Client: The target is a BPM/SPOP BACK domain-containing protein from Poaceae.

Target sequence: MEAWVEEAVVAADRYAMDRLKLMCQSILGKYLDVETVATSLALADQHNCTRLKDVCIEFIRSLDQVDAMVATEGYVNLKRSCPSVLADLFEKTSRKMVLSTVL

Starting minibinder: SDPLEETLEALGLESDEDQLRFLELLIKYMPEEFKEDLQKLRDIIEKIINGEATVEDMKEIKKIERKMIKSGFMENNPEEYRKILEKVMKELHQ

Predicted complex (target, then binder):
Amino acid sequence: MEAWVEEAVVAADRYAMDRLKLMCQSILGKYLDVETVATSLALADQHNCTRLKDVCIEFIRSLDQVDAMVATEGYVNLKRSCPSVLADLFEKTSRKMVLSTVL
Amino acid sequence: SDPLEETLEALGLESDEDQLRFLELLIKYMPEEFKEDLQKLRDIIEKIINGEATVEDMKEIKKIERKMIKSGFMENNPEEYRKILEKVMKELHQ
Repeated sequence: MEAWVEEAVVAADRYAMDRLKLMCQSILGKYLDVETVATSLALADQHNCTRLKDVCIEFIRSLDQVDAMVATEGYVNLKRSCPSVLADLFEKTSRKMVLSTVL
Repeated sequence: SDPLEETLEALGLESDEDQLRFLELLIKYMPEEFKEDLQKLRDIIEKIINGEATVEDMKEIKKIERKMIKSGFMENNPEEYRKILEKVMKELHQ
């Protein structure tokens, strides 16, 4: 399921198929889990899937156990290929978590 | 729309400096038992501002959140907490 949808996002972006790209973003966002979220975040950044990027960030903010995500191959690849996305993730996620705790 | 961002705008807490001062004032008025954890949250916001935040900081925030929820202070004392927030916001905007 995930592999063909990821390939469809790449193809939709390359060929400017905006509706297909939005549909694939929705599917990836709906089925996020700790094993896939880092890969989906990297894909979202690489292909300007702003909505999917936001959903991935929110999923990570709500994770009870972030160590499981950090251990995934997707996170290792994200750290290697998209370091600016990682910095942005920590800034946005951590700030929201602190403020949500006290507000 | 993001409810937290709407709340921050309504309260005038959009800047880094105001968020740090908000936490510092919250430390001042909250019961002693929460001051150490609130100081850690304030220090993490400072790390975020300097681009130094890490996954370990995220883990620390979640630990503090669980601890504050388990304490039941905000849930069991909503009027007291509201009065603390009002005092903090009044002083912040002076």

Consultant: Every structure and outcome here is a computed prediction rather than a measurement.

Client: The binder's Ala53, in a loop, grazes target Phe90. Real talk, is Ala53Val bad news for binding?

Consultant: No, good news: predicted binding rises, and this becomes the parent sequence for further mutations. Valine rests against target Phe90 and Glu91, probably burying surface that alanine is too small to cover.

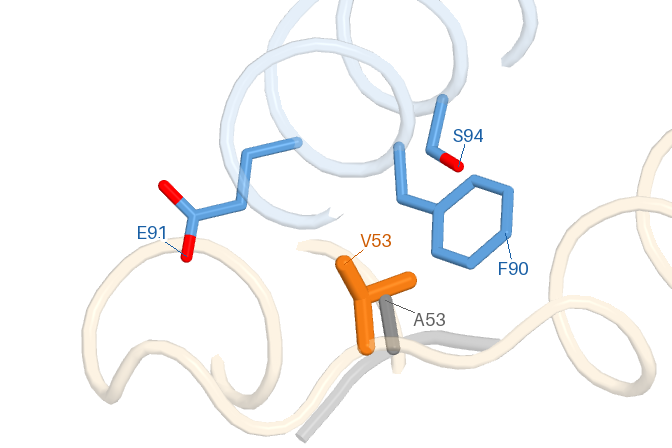
Ala53Val beside target Phe90, Glu91 and Ser94, with the old side chain gray, the new one orange and target residues blue. The close-ups each come from a single predicted structure, whose polar contacts are dashed; only those that persist from model to model count as bonds in the text.

Client: Binder Thr54 brushes target Phe90, Lys59 meets target Val66 and Asp67, and Glu65 skims target Thr101. Is Thr54Gly with Lys59Arg and Glu65Lys worth pursuing?

Consultant: Yes, it is predicted to bind better, and all three carry forward. Arg59 keeps a salt bridge to target Asp67 and Lys65 leans on target Thr101, though two hydrogen bonds to the target backbone disappear. No single mutation can take the credit.

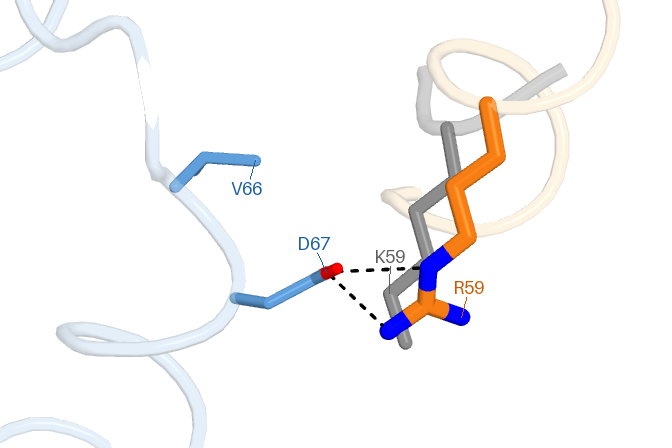
Lys59Arg with target Val66 and Asp67.

Client: Binder Leu13 just reaches target Leu103, and Arg59 pairs with target Asp67. True or false: Leu13Asp with Arg59Ala makes a weaker binder.

Consultant: True, it is predicted to be weaker. The salt bridge goes, Asp13 finds no steady partner, and binder Leu4 leaves target Lys96 and Leu99. Either mutation could be responsible.

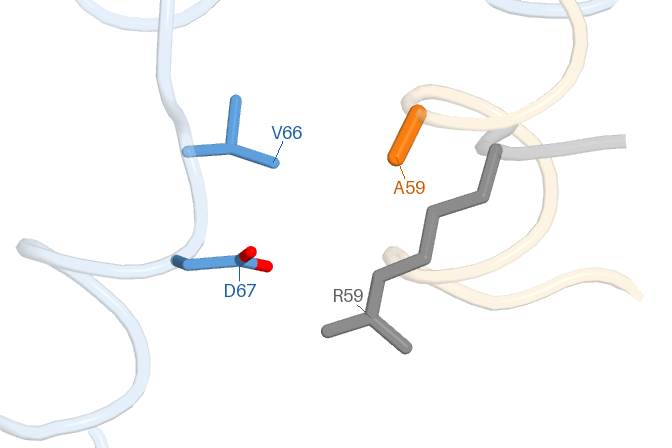
Arg59Ala with target Val66 and Asp67.

Client: Binder Leu4 lies against target Lys96 and Leu99, while Lys62 grazes target Asp64 and Met97. Binder Met89 has no stable contact. Are Leu4Ile, Lys62Arg and Met89Ile expected to increase affinity?

Consultant: No, little change is expected, so the parent sequence stays. Ile4 covers target Leu99, Ser100 and Leu103, Arg62 meets target Gln65, and Ile89 remains uninvolved. Each mutation preserves hydrophobicity or charge, which may explain the tolerance.

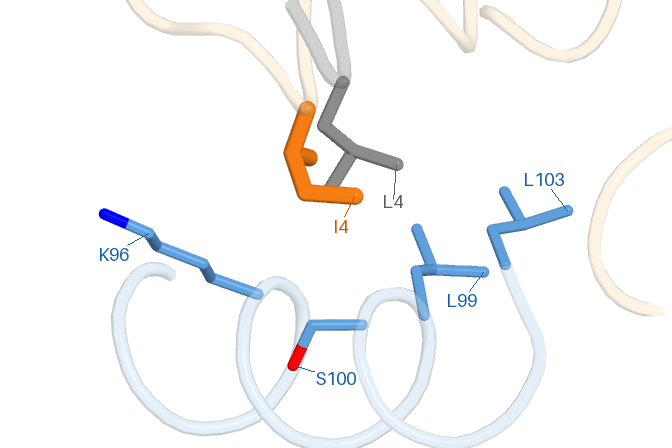
Leu4Ile with target Lys96, Leu99, Ser100 and Leu103.

Client: Binder Leu8 touches target Leu99, Leu41 touches target Val98, and Lys62 is still lightly engaged. Are Leu8Tyr, Leu41Trp and Lys62Tyr bad news?

Consultant: Yes, predicted binding suffers badly. Tyr8 and Tyr62 hydrogen-bond to the target backbone at Arg95 and Ile60 respectively, and Trp41 adds target Thr101. But the binder shifts and loses hydrophobic contacts with target Leu99, Val102 and Leu103. Three large rings together may be too bulky for the original fit.

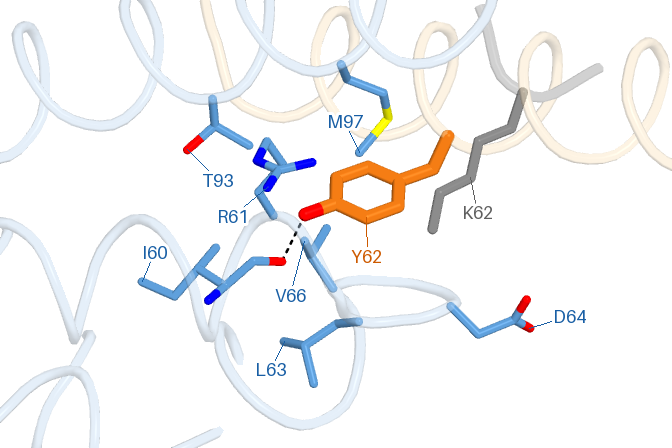
Lys62Tyr with target Ile60, Leu63, Asp64, Val66 and Met97.

Client: Ile61, in the binder's fourth helix, sits against target Ser94, Met97 and Val98. Is Ile61Leu worth pursuing?

Consultant: Not for binding, which is predicted to stay about level, so it isn't kept. Leucine meets the same three residues, presumably because its size and nonpolar character are so similar.

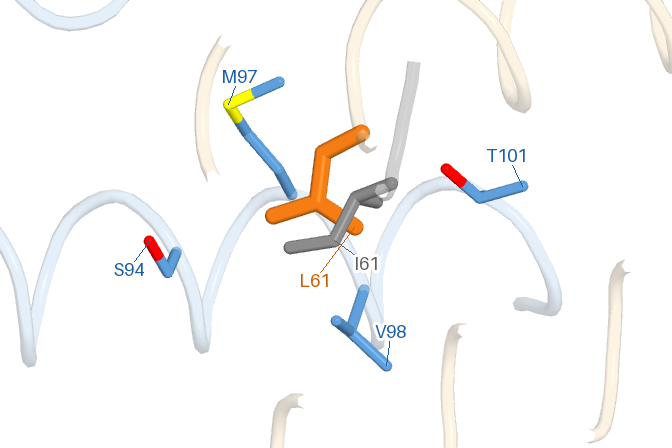
Ile61Leu with target Ser94, Met97, Val98 and Thr101.

Client: Binder Asp16 forms a salt bridge with target Arg95, Leu23 meets target Val102, and Val53 covers target Phe90 and Glu91. True or false: Asp16Phe, Leu23Glu and Val53Met weaken binding.

Consultant: True, the predicted loss is large, and the binder has no reliable placement from which to read contacts. Removing a charge pair, putting a charge beside a nonpolar residue and lengthening a loop side chain could each contribute.

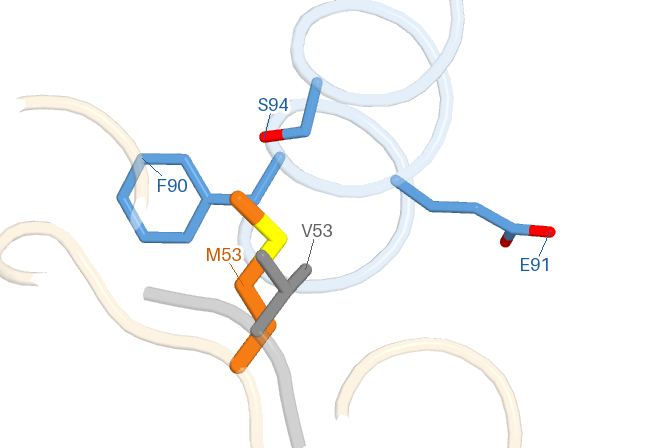
Val53Met with target Phe90, Glu91 and Ser94.

Client: Leu41, in the binder's third helix, contacts target Val98. Is Leu41Phe expected to raise affinity?

Consultant: No, it is expected to stay about the same, and leucine remains. The ring also reaches target Thr101 and Val102, but binder Leu23 loses Val102, so the gain and loss may cancel.

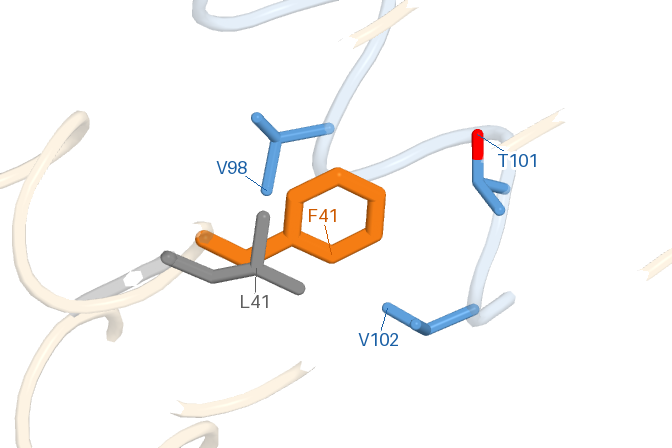
Leu41Phe with target Val98, Thr101 and Val102.

Client: Binder Arg59 has that salt bridge to target Asp67. Frankly, is Arg59Gln bad news?

Consultant: No, the prediction is neutral, and the parent sequence stands. Glutamine rests on target Val66, while binder Lys62 gains a backbone hydrogen bond at target Leu63. The salt bridge seems replaceable, so its loss may not be what hurts the design containing Arg59Ala.

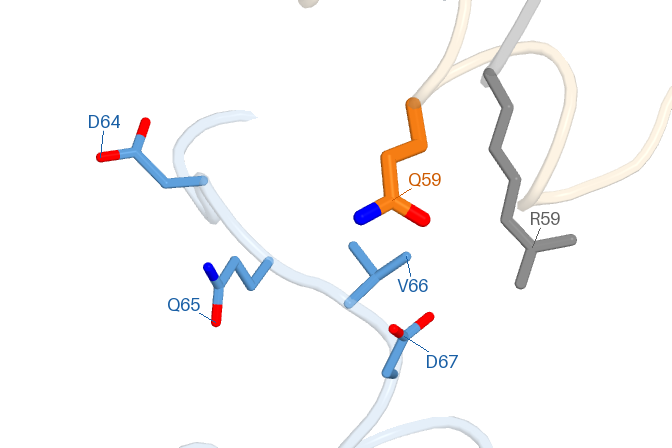
Arg59Gln with target Asp64, Gln65, Val66 and Asp67.

Client: Ile48, in the binder's third helix, lies against target Glu91, Ser94 and Arg95. Is Ile48Gln worth pursuing?

Consultant: Yes, modelled binding improves, making this the parent sequence. Glutamine hydrogen-bonds to target Glu91, including its backbone, and to Arg95. An amide both donates and accepts hydrogen bonds, which likely suits this charged patch better than a hydrocarbon does. Binder Lys62 also gains bonds to the target backbone at Ile60 and Arg61.

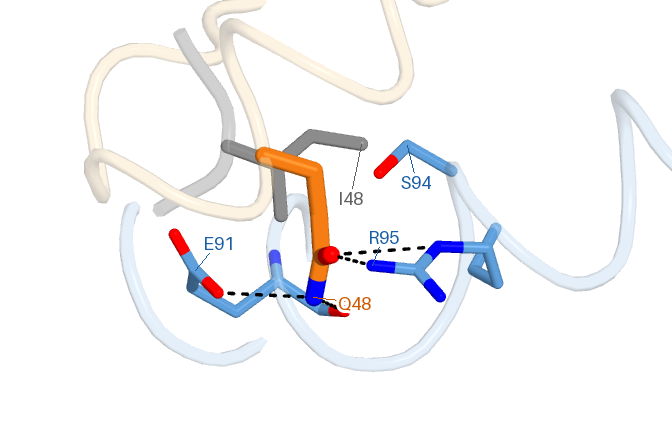
Ile48Gln with target Glu91, Ser94 and Arg95.

Client: Binder Glu5 skims target Lys96, and Lys62 now bonds to the backbone of target Ile60, Arg61 and Leu63. True or false: Glu5Asp with Lys62Arg weakens binding.

Consultant: True, predicted binding drops sharply. Asp5 gains a salt bridge to target Lys96, but Arg62 keeps only the Leu63 bond. Arginine's broad tip may fit poorly there. Its earlier tolerance comes in a parent sequence where lysine is scarcely engaged, though neither design isolates it.

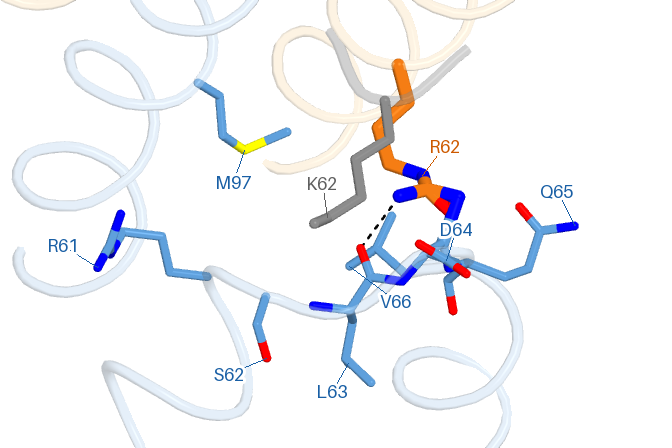
Lys62Arg with target Arg61, Leu63, Asp64, Gln65 and Met97.

Client: Val55, in the binder's fourth helix, touches target Phe90. Should we expect Val55Ser to increase affinity?

Consultant: No, a large decrease is expected. Serine still meets target Phe90, but a small polar group is probably a poor partner for that ring. Binder Lys62 also loses its bonds to target Ile60 and Arg61.

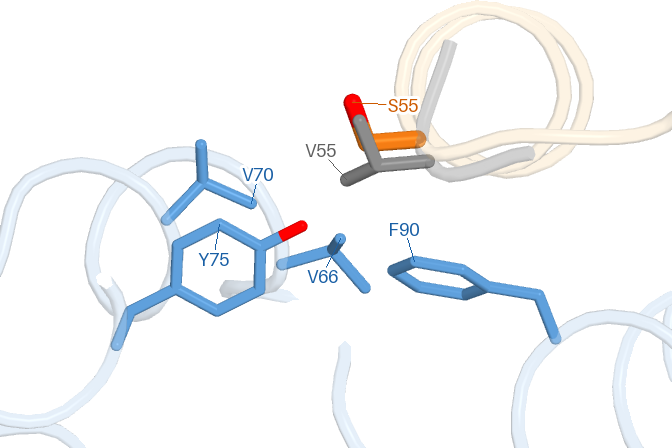
Val55Ser with target Val66, Val70, Tyr75 and Phe90.

Client: Binder Asp2 pairs with target Lys96, Gly51 brushes target Glu91, and Lys65 now only skims target Ser100 and Thr101. Are Asp2Gln, Gly51Lys and Lys65Glu bad news?

Consultant: No, it's neutral news for predicted binding, and none is kept. Gln2 replaces the salt bridge with a hydrogen bond, Lys51 leans on target Glu91, and Glu65 grazes target Thr101. These positions may be permissive, or their effects may offset one another.

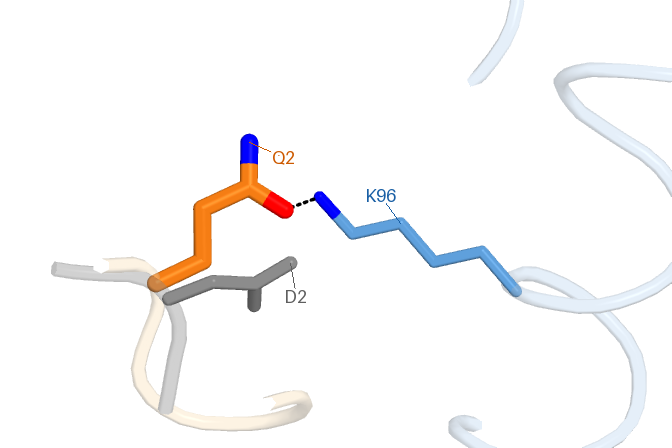
Asp2Gln with target Lys96.

Client: Binder Leu41 meets target Val98 and Thr101, Gly54 brushes target Phe90, and Lys62 holds the target loop around Leu63. Is Leu41Ile with Gly54Thr and Lys62Pro worth pursuing?

Consultant: No, it is predicted to bind far worse, with no trustworthy arrangement of the complex. Proline is a plausible culprit, since it disrupts helices and cannot supply lysine's hydrogen bonds, but the other mutations may contribute.

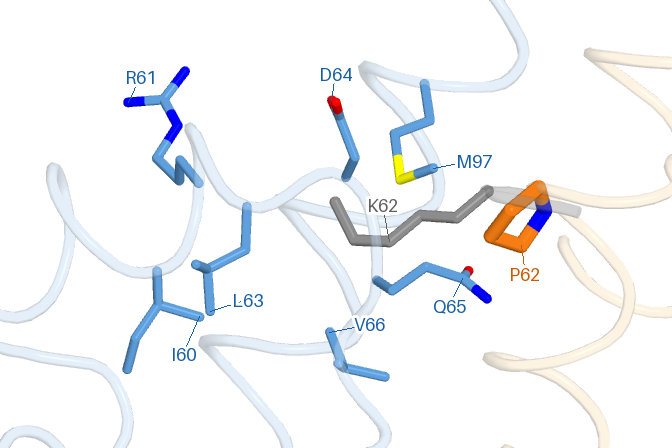
Lys62Pro with target Ile60, Arg61, Leu63, Asp64 and Met97.

Client: In the binder's first helix, Leu4 and Leu8 both contact target Leu99, and Leu4 also meets target Lys96. True or false: Leu4Val with Leu8Ile makes a weaker binder.

Consultant: True, much weaker in the prediction. Val4 trades target Leu99 for Ser100, while Ile8 retains Leu99. Farther away, binder Gln48 and Lys62 each lose a bond to the target backbone. Side chains branched near the backbone favor helices less than leucine does, but the contacts alone don't explain so large a drop.

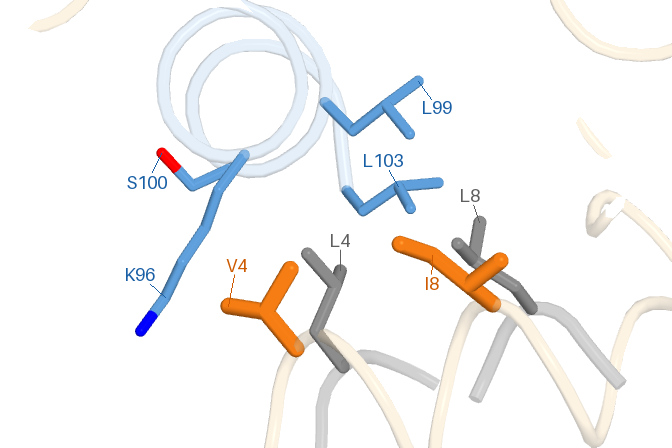
Leu4Val and Leu8Ile with target Lys96, Leu99, Ser100 and Leu103.

Client: Binder Leu4 covers target Lys96 and Leu99, Val53 covers target Phe90 and Glu91, and Lys62 bonds to the target backbone. Are Leu4Glu, Val53Ala and Lys62Arg expected to increase affinity?

Consultant: No, a steep decrease is expected, and no convincing binding position emerges. The design reverses the helpful valine, puts a charge at a hydrophobic contact and replaces the bonded lysine, so several losses may add up.

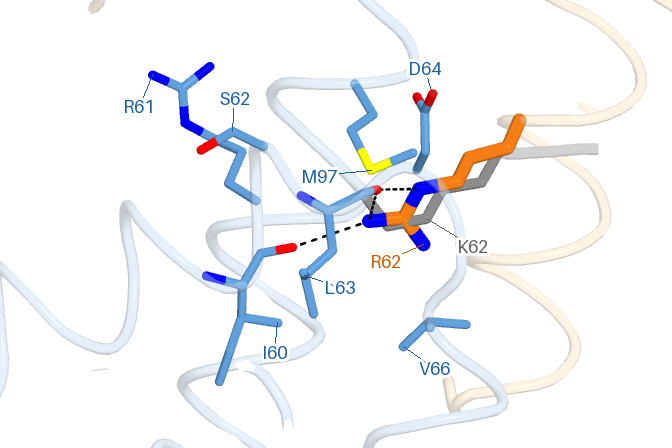
Lys62Arg with target Ile60, Arg61, Leu63, Asp64 and Met97.

Client: Binder Val55 touches target Phe90, and Ile61 sits against target Ser94, Met97 and Val98. Real talk, are Val55Ile and Ile61Gln bad news?

Consultant: No, good news: predicted binding rises, and both are kept. Ile55 spans target Val66, Val70, Tyr75 and Phe90. Gln61 still contacts target Met97 and Val98 while hydrogen-bonding to the Met97 backbone and Thr101. Fuller hydrophobic packing and new polar bonds could both help, though their shares can't be separated.

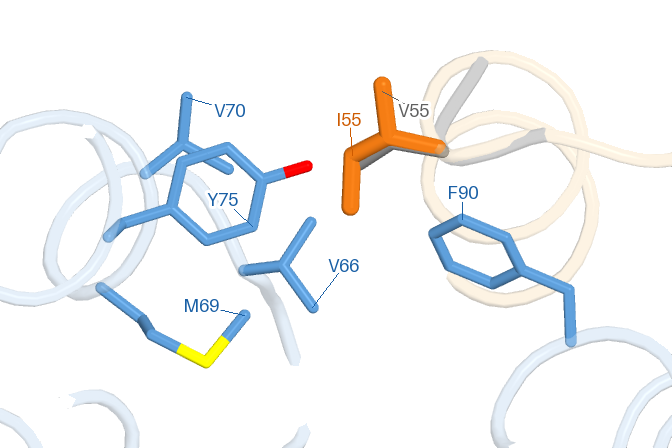
Val55Ile with target Val66, Met69, Val70, Tyr75 and Phe90.

Client: Which design comes out best overall?

Consultant: That one, with far better predicted binding than the start. It carries Ile48Gln, Ala53Val, Thr54Gly, Val55Ile, Lys59Arg, Ile61Gln and Glu65Lys.

Its sequence: SDPLEETLEALGLESDEDQLRFLELLIKYMPEEFKEDLQKLRDIIEKQINGEVGIEDMREQKKIKRKMIKSGFMENNPEEYRKILEKVMKELHQ

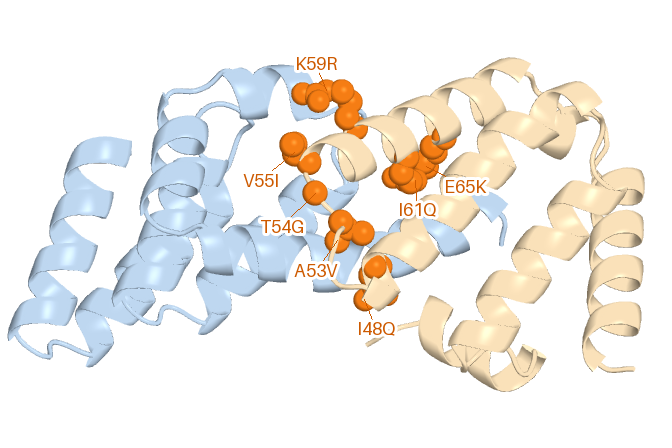
The final complex, with the target pale blue, the binder pale orange and side chains that differ from the start as orange spheres.

Client: So what does this target want from a binder?

Consultant: The predictions favor hydrophobic side chains around target Phe90, supplied by binder Val53, Ile55 and Met58. A second nonpolar stretch, target Val98, Leu99, Val102 and Leu103, is covered by binder residues including Leu4, Leu8, Phe22, Leu41 and Ile45.

They also favor polar side chains wherever hydrogen-bond partners are within reach: binder Gln48 at target Glu91 and Arg95, Lys62 at the target backbone around Leu63, and possibly Gln61 at target Thr101. Binder Asp2, Asp16 and Arg59 pair with target Lys96, Arg95 and Asp67 respectively, although glutamine does about as well at 59.

They argue against serine at binder position 55 and a return to alanine at 53. Less certainly, because these mutations come in combinations, they disfavor replacing a well-bonded Lys62, putting acidic residues at hydrophobic contacts, swapping both Leu4 and Leu8 for valine and isoleucine, and adding several large aromatics at once.